# Tuning a minibinder against a DOT1 domain-containing protein

The starting design was a 69-residue minibinder, set against the edge of a β-sheet in a DOT1 domain-containing protein from Thermodesulforhabdus norvegica. Every structure and binding effect described here was computed, not measured.

Target sequence: MLRSEEFRKIYRYYAELYKIHDEVPYRSTSVGMWAVSRPVSIYYFFQKLNLQGRRLFIDAGSGDGVVVAVASIFTNAVGIEIDPELCTLAAQAYRTLDLANASVICGNYLTLNIYYADTIYIYPDKPFDPLADLLKSKNWSGELWVYGLHFPPRGWTLRATETAGRDRLCVYAI

Starting design: MLSLEEYLALVPDADEEERIIIVPAGSDSDITRIVVRPKDPDTLEVELHYRNGDVPTLEVPREEIRKLR

Predicted structure:
Amino acid sequence: MLRSEEFRKIYRYYAELYKIHDEVPYRSTSVGMWAVSRPVSIYYFFQKLNLQGRRLFIDAGSGDGVVVAVASIFTNAVGIEIDPELCTLAAQAYRTLDLANASVICGNYLTLNIYYADTIYIYPDKPFDPLADLLKSKNWSGELWVYGLHFPPRGWTLRATETAGRDRLCVYAI
Amino acid sequence: MLSLEEYLALVPDADEEERIIIVPAGSDSDITRIVVRPKDPDTLEVELHYRNGDVPTLEVPREEIRKLR
């Protein structure tokens, strides 16, 4: 199956889940706008950053699981989510979409050995110094992919910024 | 697709009595849930939850998992 076909199945699933009827990514409902625009940008970014060349992708705070679903097109992808209702929603999505490489762990990403991954993704709504400091303390050698510009991790080296419209994905390494 | 050992590599070494619930990729697997907890300092106890309701339990030495890290 082509990656673009797999992506369209994922996109359609989450669009229907949130009752988005328009396939144009920038239509304005609070649910529709972010759901349509973010998955398309994420798919573009993961292609540009060669996610298929990576071994294990972890989404720290994976929410409804859409980022993990898209990542699973390219490589092994694990979401970590503390809210059990969101974990259930994500697990149901991966099962319904038959995503062989997508999984979720219900738990706290600060307590798991996420250093086993070569790529860690976060979409922060606040500073995430505990995660950033923990990874530094382990001398972790992977890449930290941070969505948006608002919460850069202190003491990390910015390697790249990918842009899709207003969306940004920032690649950091120690 | 991750193997059981690869999932277990994410389990912390130090947490006493804490359960970790893993919902693995389900496309070709009858396993719907993996529940992991410490048994003792050298051993994890792993429940494999099957679609049919069976829940066999394995004991996995932590040393086998440390080799992956």
């Amino acid at each position: 199956m082509l990656r673009s076909e797999e992506f369209r199945k994922i996109y359609r699933y989450y669009a229907e889940l949130y009752k988005i009827h328009d396939e144009v990514p920038y239509r304005s409902t609070s649910v529709g706008m972010w759901a349509v625009s973010r998955p398309v940008s994420i798919y573009y970014f993961f292609q540009k950053l060669n996610l298929q060349g990576r071994r294990l992708f972890i989404d720290a705070g994976s929410g409804d699981g859409v980022v993990v679903a898209v990542a699973s097109i390219f490589t092994n992808a694990v979401g970590i989510e503390i809210d059990p209702e969101l974990c259930t929603l994500a697990a149901q999505a991966y099962r319904t979409l038959d995503l062989a490489n997508a999984s979720v762990i219900c738990g706290n990403y600060l307590t798991l050995n996420i250093y086993y991954a070569d790529t860690i993704y976060i979409y922060p709504d606040k500073p995430f110094d505990p995660l950033a400091d923990l990874l530094k303390s382990k001398n972790w050698s992977g890449e930290l992919w941070v969505y948006g510009l608002h919460f850069p991790p202190r003491g990390w080296t910015l390697r790249a910024t990918e842009t899709a419209g207003r969306d940004r994905l920032c690649v950091y390494a120690i | 697709m991750l193997s059981l050992e690869e999932y277990l590599a994410l389990v912390p070494d130090a947490d006493e009595e804490e359960r970790i619930i893993i919902v693995p990729a389900g496309s070709d697997s009858d396993i719907t849930r993996i529940v992991v907890r410490p048994k003792d300092p050298d051993t994890l106890e792993v429940e494999l939850h099957y679609r049919n309701g069976d829940v066999p339990t394995l004991e996995v030495p932590r040393e086998e998992i440390r080799k992956l890290r």

The binder's first strand extended the target's sheet, with I21 and V23 forming backbone hydrogen bonds to target C106 and V104, and I22 resting on target I105. From the binder's first helix, L10 leaned on target I105 and Y116 and bonded to the backbone of target N113, while Y7 hydrogen-bonded to target S103. At the N-terminus, the backbone of binder M1 bonded to target N76 and N101.

## L10Q and L68E

The first variant, L10Q with L68E, was predicted to be strongly deleterious. It yielded no reliable model of the complex. Binder L10 had covered target I105 and Y116, whereas L68 only grazed Y116, so a polar glutamine in that hydrophobic patch seems the likelier cause.

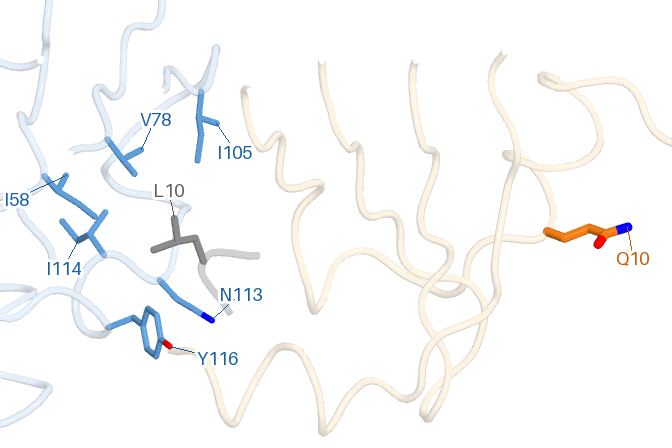
L10Q laid onto the earlier design's pose, with the old side chain gray, the new one orange, and target residues including I105, N113 and Y116 blue. Only one of the repeated predictions is pictured each time, with dashes for its possible hydrogen bonds; a bond that most other predictions lack is treated as absent in the text.

## E6F and R69N

Combining E6F with R69N was expected to hurt binding. Binder F6 settled against target L56, and N69 hydrogen-bonded to target Y116. However, binder L2 lost its contact with L56, and M1 lost its backbone bonds. The bulky ring may have gained its place by displacing the N-terminus.

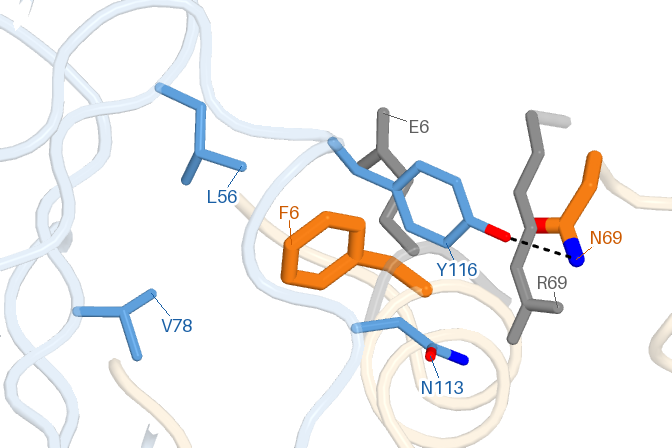
R69N and E6F with target L56, V78, N113 and Y116.

## V23M and R69L

V23M with R69L outperformed the starting design in silico. The longer methionine kept valine's contacts and also reached C87 on a target helix. At the binder's C-terminus, leucine lay against target Y116, where arginine had only brushed N113. Binder A25 also gained contact with target Y94 and a backbone bond to A102.

Better hydrophobic coverage plausibly explains the gain, though neither mutation was tested alone. Both were carried forward in the best design so far.

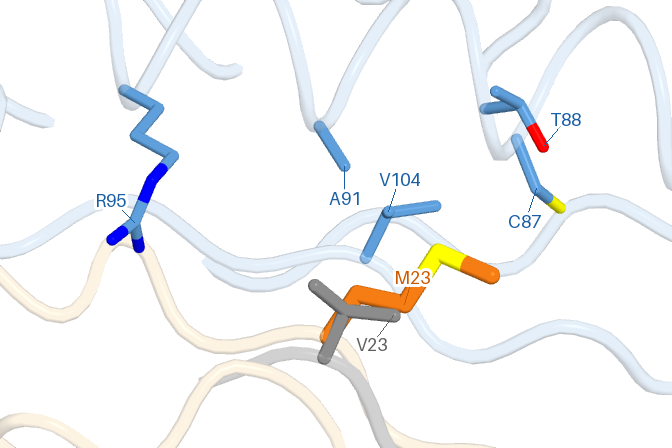
V23M among target C87, T88, A91, R95 and V104.

## P24M and D28E

Together, P24M and D28E were predicted to destabilize the complex severely. No dependable binding mode emerged. Binder P24 had only skimmed target A102 and S103, and D28 had no lasting contact, so the old contacts do not explain the loss.

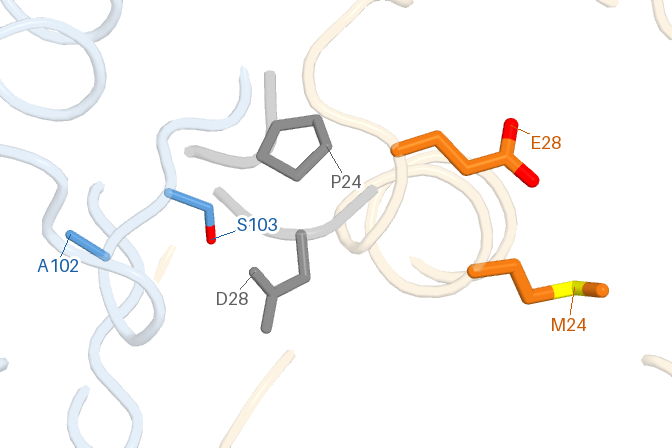
P24M and D28E laid onto the earlier design's pose, with target A102 and S103.

## Y7I and A25Q

The variant carrying Y7I and A25Q underperformed by a wide margin in silico. Isoleucine lacks tyrosine's ring and hydroxyl, and binder position 7 lost its hold on target S103. Binder Q25 hydrogen-bonded to S103 instead, but gave up alanine's contact with target Y94 and backbone bond to A102. Either loss could have outweighed the new bond.

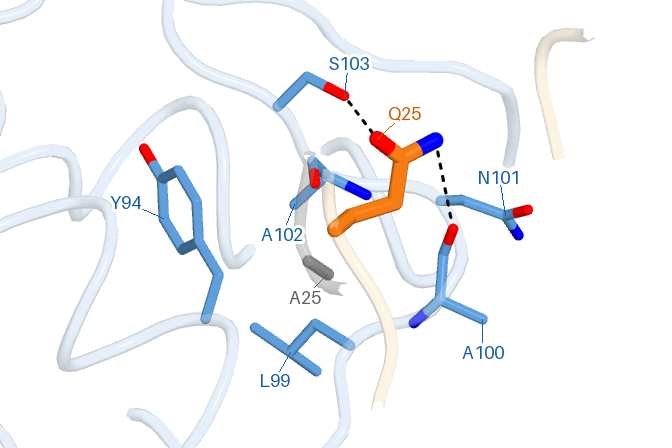
A25Q beside target Y94, A100, A102 and S103.

## I21M and V35F

I21M plus V35F was predicted to be deleterious. Binder M21 kept the backbone bond to target C106 and added packing there, while position 35 made no steady target contact before or after. These contacts leave the decline unexplained, although phenylalanine might have crowded the binder's own fold.

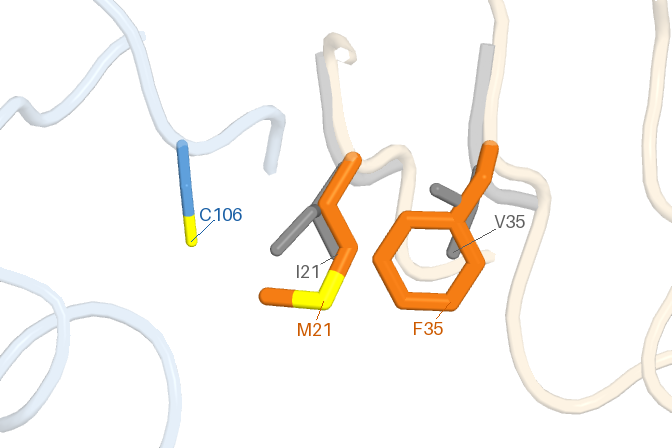
I21M and V35F with target C106.

## A9E and L10D

A9E and L10D were expected to hurt binding badly. The binder could no longer be placed with confidence. Its original residues had both touched target Y116 and bonded through their backbones to N113. Burying carboxylates is costly, and the result echoed L10Q, suggesting that this patch needs a nonpolar partner at position 10.

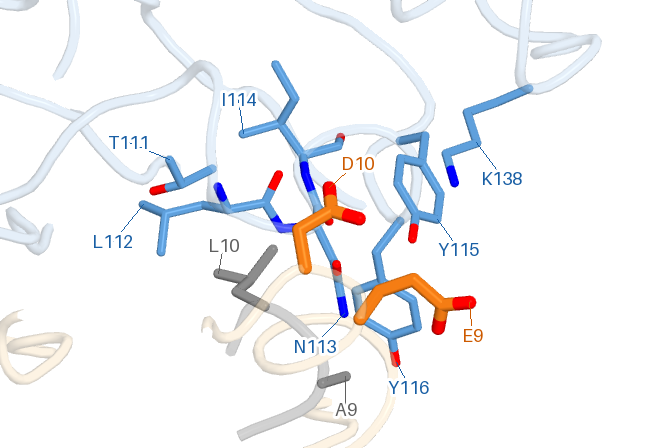
L10D and A9E laid onto the earlier design's pose, with target residues including L112, N113 and Y116.

## M1I and E6M

With M1I and E6M, the binder underperformed the best design so far in silico. Binder I1 retained the terminal backbone bonds and added contact with target A100, while M6 scarcely reached target L56. Elsewhere, binder L10 came away from target I105, and P12 from target L112, suggesting a less favorable seating of the first helix.

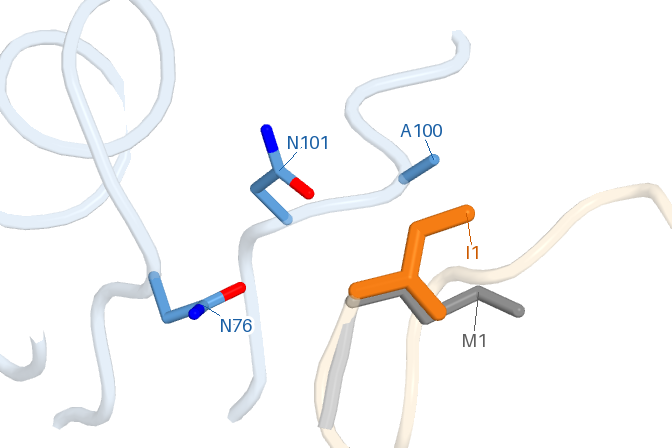
M1I near target N76, A100 and N101.

## I22L and L69E

Pairing I22L with L69E was predicted to destabilize the complex greatly. Leucine is as large as isoleucine but branches differently, and binder L22 made only glancing contact with target I105. Binder E69 abandoned target Y116. Both sites lost hydrophobic packing, so either could account for the result.

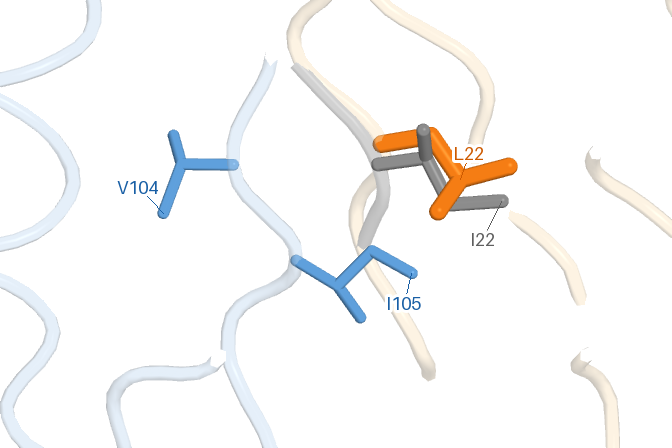
I22L beside target V104 and I105.

## A9R and S27A

A9R with S27A was expected to hurt. Binder R9 kept alanine's contacts and added a hydrogen bond to target Y116, and A27 gained a backbone bond to target D98. The contacts offer no clear reason for the decline, but exposed hydrogen bonds often contribute little because water competes for the same partners.

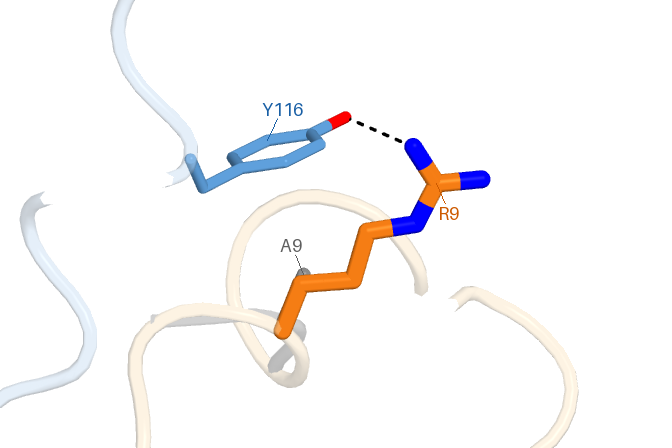
A9R next to target Y116.

## E6K and L69I

The E6K and L69I variant was predicted to be highly deleterious. Binder I69 still met target Y116, but K6 had no persistent contact, and L10 lost its packing against target I105 and Y116. That indirect loss may have mattered most, whether it came from the charge reversal or the reshaped terminal side chain.

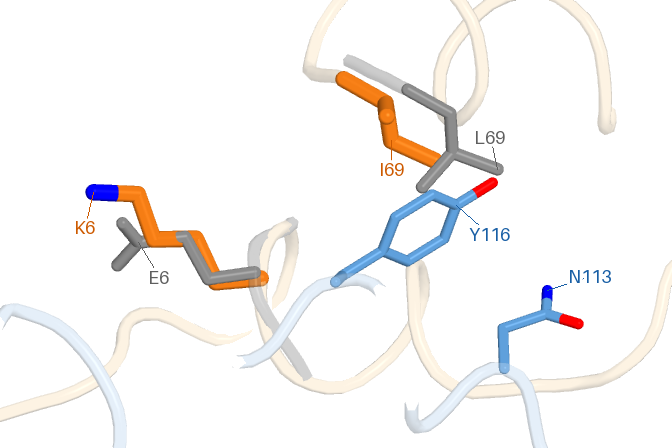
L69I and E6K with target N113 and Y116.

## M1L and S27F

M1L and S27F together were predicted to be neutral and were not kept. Binder L1 preserved the backbone bonds to target N76 and N101 and touched A100, which F27 barely reached. Binder G26 gained a backbone bond to A100 without evident benefit. Position 1 may be tolerant because its hydrogen bonds need no particular side chain.

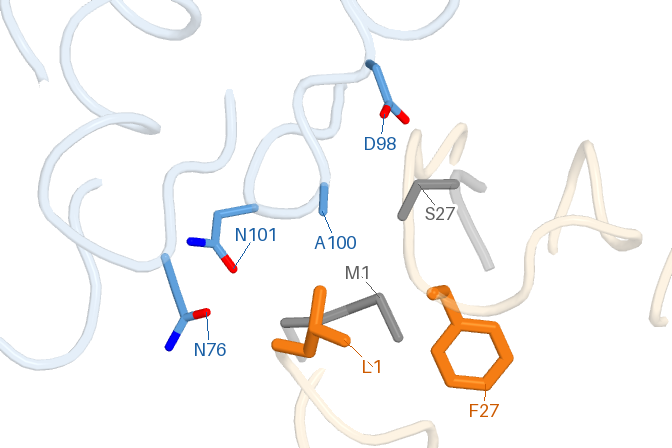
M1L and S27F with target N76, D98, A100 and N101.

## I22P and L69V

I22P with L69V underperformed drastically in silico. There was no trustworthy bound structure to inspect. Proline lacks a backbone NH and fits β-strands poorly, so it may have distorted the binder strand that paired with the target. The shorter valine may also have covered target Y116 less well.

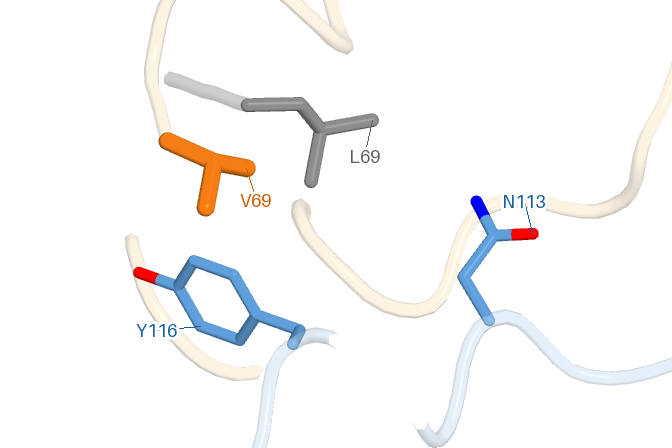
L69V laid onto the earlier design's pose, near target N113 and Y116.

## P12L and T32I

P12L with T32I was predicted to be beneficial, and this variant became the best design so far. Binder L12 gave up proline's contacts with target T111 and L112, while I32, like threonine, only brushed target R95.

The gains appeared at other binder residues: V11 now nestled against target I105 and L112, and E6 hydrogen-bonded to target Y116. In exchange, A9 and I20 lost packing, and V11 lost its backbone bond to target N113. Removing proline may have let the helix settle differently, while isoleucine may have supported the second strand.

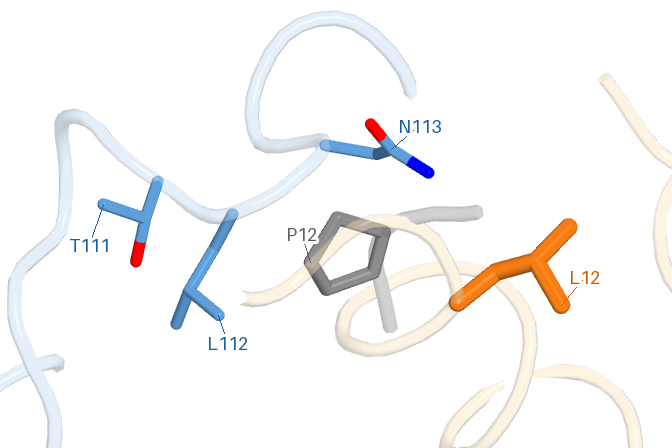
P12L beside target T111, L112 and N113.

## D15N and A25F

Adding D15N and A25F was predicted to destabilize the complex. Binder N15 leaned on target T111, and F25 spread across target A91, Y94 and R95 but lost the backbone bond to A102. Binder E6 also let go of target Y116. As with glutamine at position 25, a larger side chain may have pushed the loop out of place.

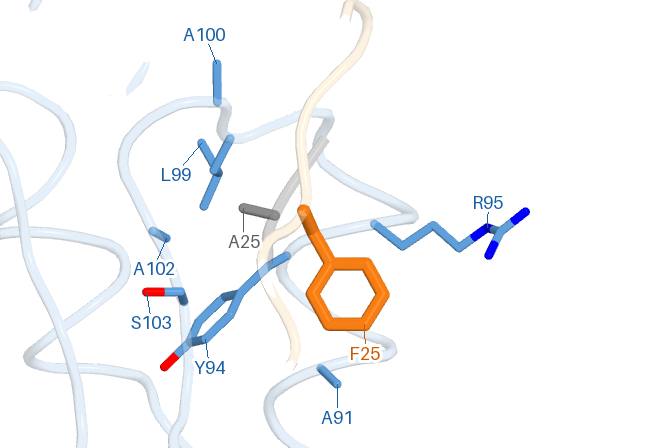
A25F among target residues including A91, Y94, R95 and A102.

## P24M and D54R

P24M, this time with D54R, was expected to help binding, and both mutations were kept. Binder M24 rested on target S103 and made a backbone hydrogen bond to R95, while position 54 remained off the interface. Binder I32 also gained a backbone bond to R95, and S27 met target A100, although A25 lost its bond to target A102 and E18 its bond to target T111.

Replacing proline may have let the loop rearrange. Methionine here was evidently not harmful in every setting, so the earlier loss may have reflected D28E or the absence of the mutations adopted since.

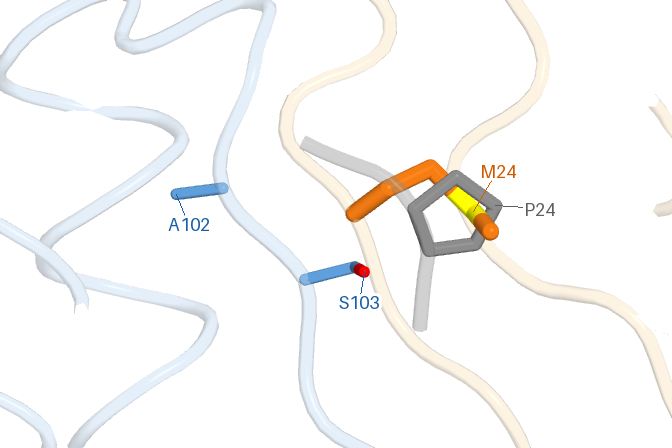
P24M alongside target A102 and S103.

## M1N and I20L

M1N with I20L was predicted to be neutral, leaving the best design so far unchanged. Binder N1 held the same backbone bonds as methionine and added contact with target A100. Position 20 stayed at the fringe of the interface, which may explain its tolerance of a similar side chain.

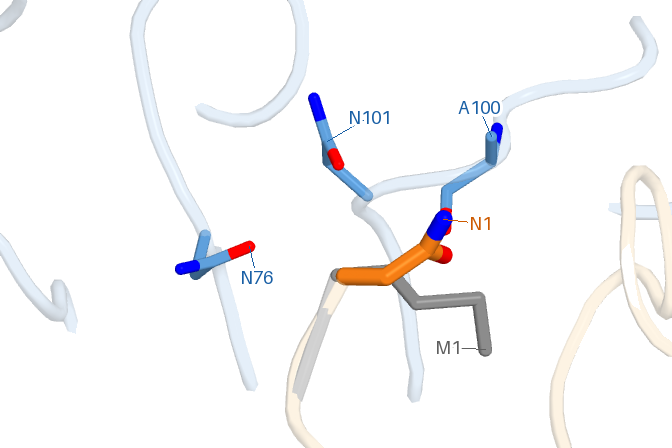
M1N with target N76, A100 and N101.

## The design with P12L, V23M, P24M, T32I, D54R and R69L

The best design overall combined these six mutations. It far outperformed the starting design in silico, and its interface was predicted with confidence.

Final design: MLSLEEYLALVLDADEEERIIIMMAGSDSDIIRIVVRPKDPDTLEVELHYRNGRVPTLEVPREEIRKLL

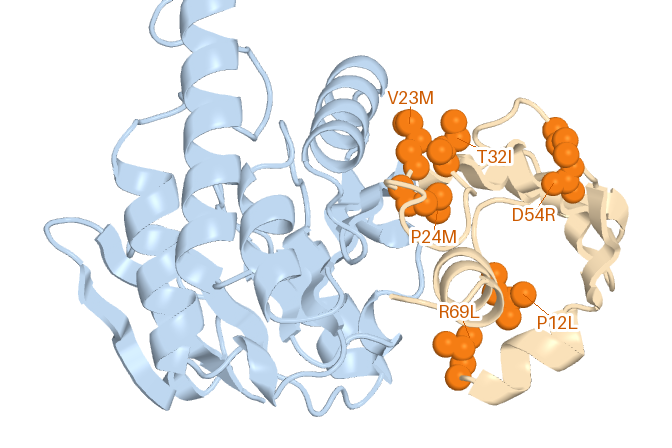
The final complex, with the target pale blue, the binder pale orange and the side chains that differ from the start as orange spheres.

## What this target wants from a binder

The predictions favor a binder strand that pairs with target V104 and C106, flanked by hydrophobic side chains. On one face, that means isoleucine at binder position 22 against target I105. On the other, it means a long, flexible methionine at 23 reaching target C87, T88 and A91. Because mutations came in pairs, these single-residue preferences are inferences.

They also favor nonpolar cover over target I105, L112 and Y116, supplied by binder L10, V11 and L69. Around that patch, binder E6 and Y7 offer hydrogen bonds to target Y116 and S103. In the loop after the strand, the preferred arrangement has M24 against target S103 and a small A25 against target Y94. Binder position 1 bonds through its backbone and accepted both leucine and asparagine.

The predictions disfavor polar or charged residues at position 10, bulky ones at 25, leucine or proline at 22, and the replacements tried for E6, Y7, A9 and L69. Prolines bordering the interface are worth reconsidering, since both P12 and P24 were replaced in improved variants. Finally, a new contact was a poor guide on its own: several variants gained one, lost others nearby and were predicted to bind worse.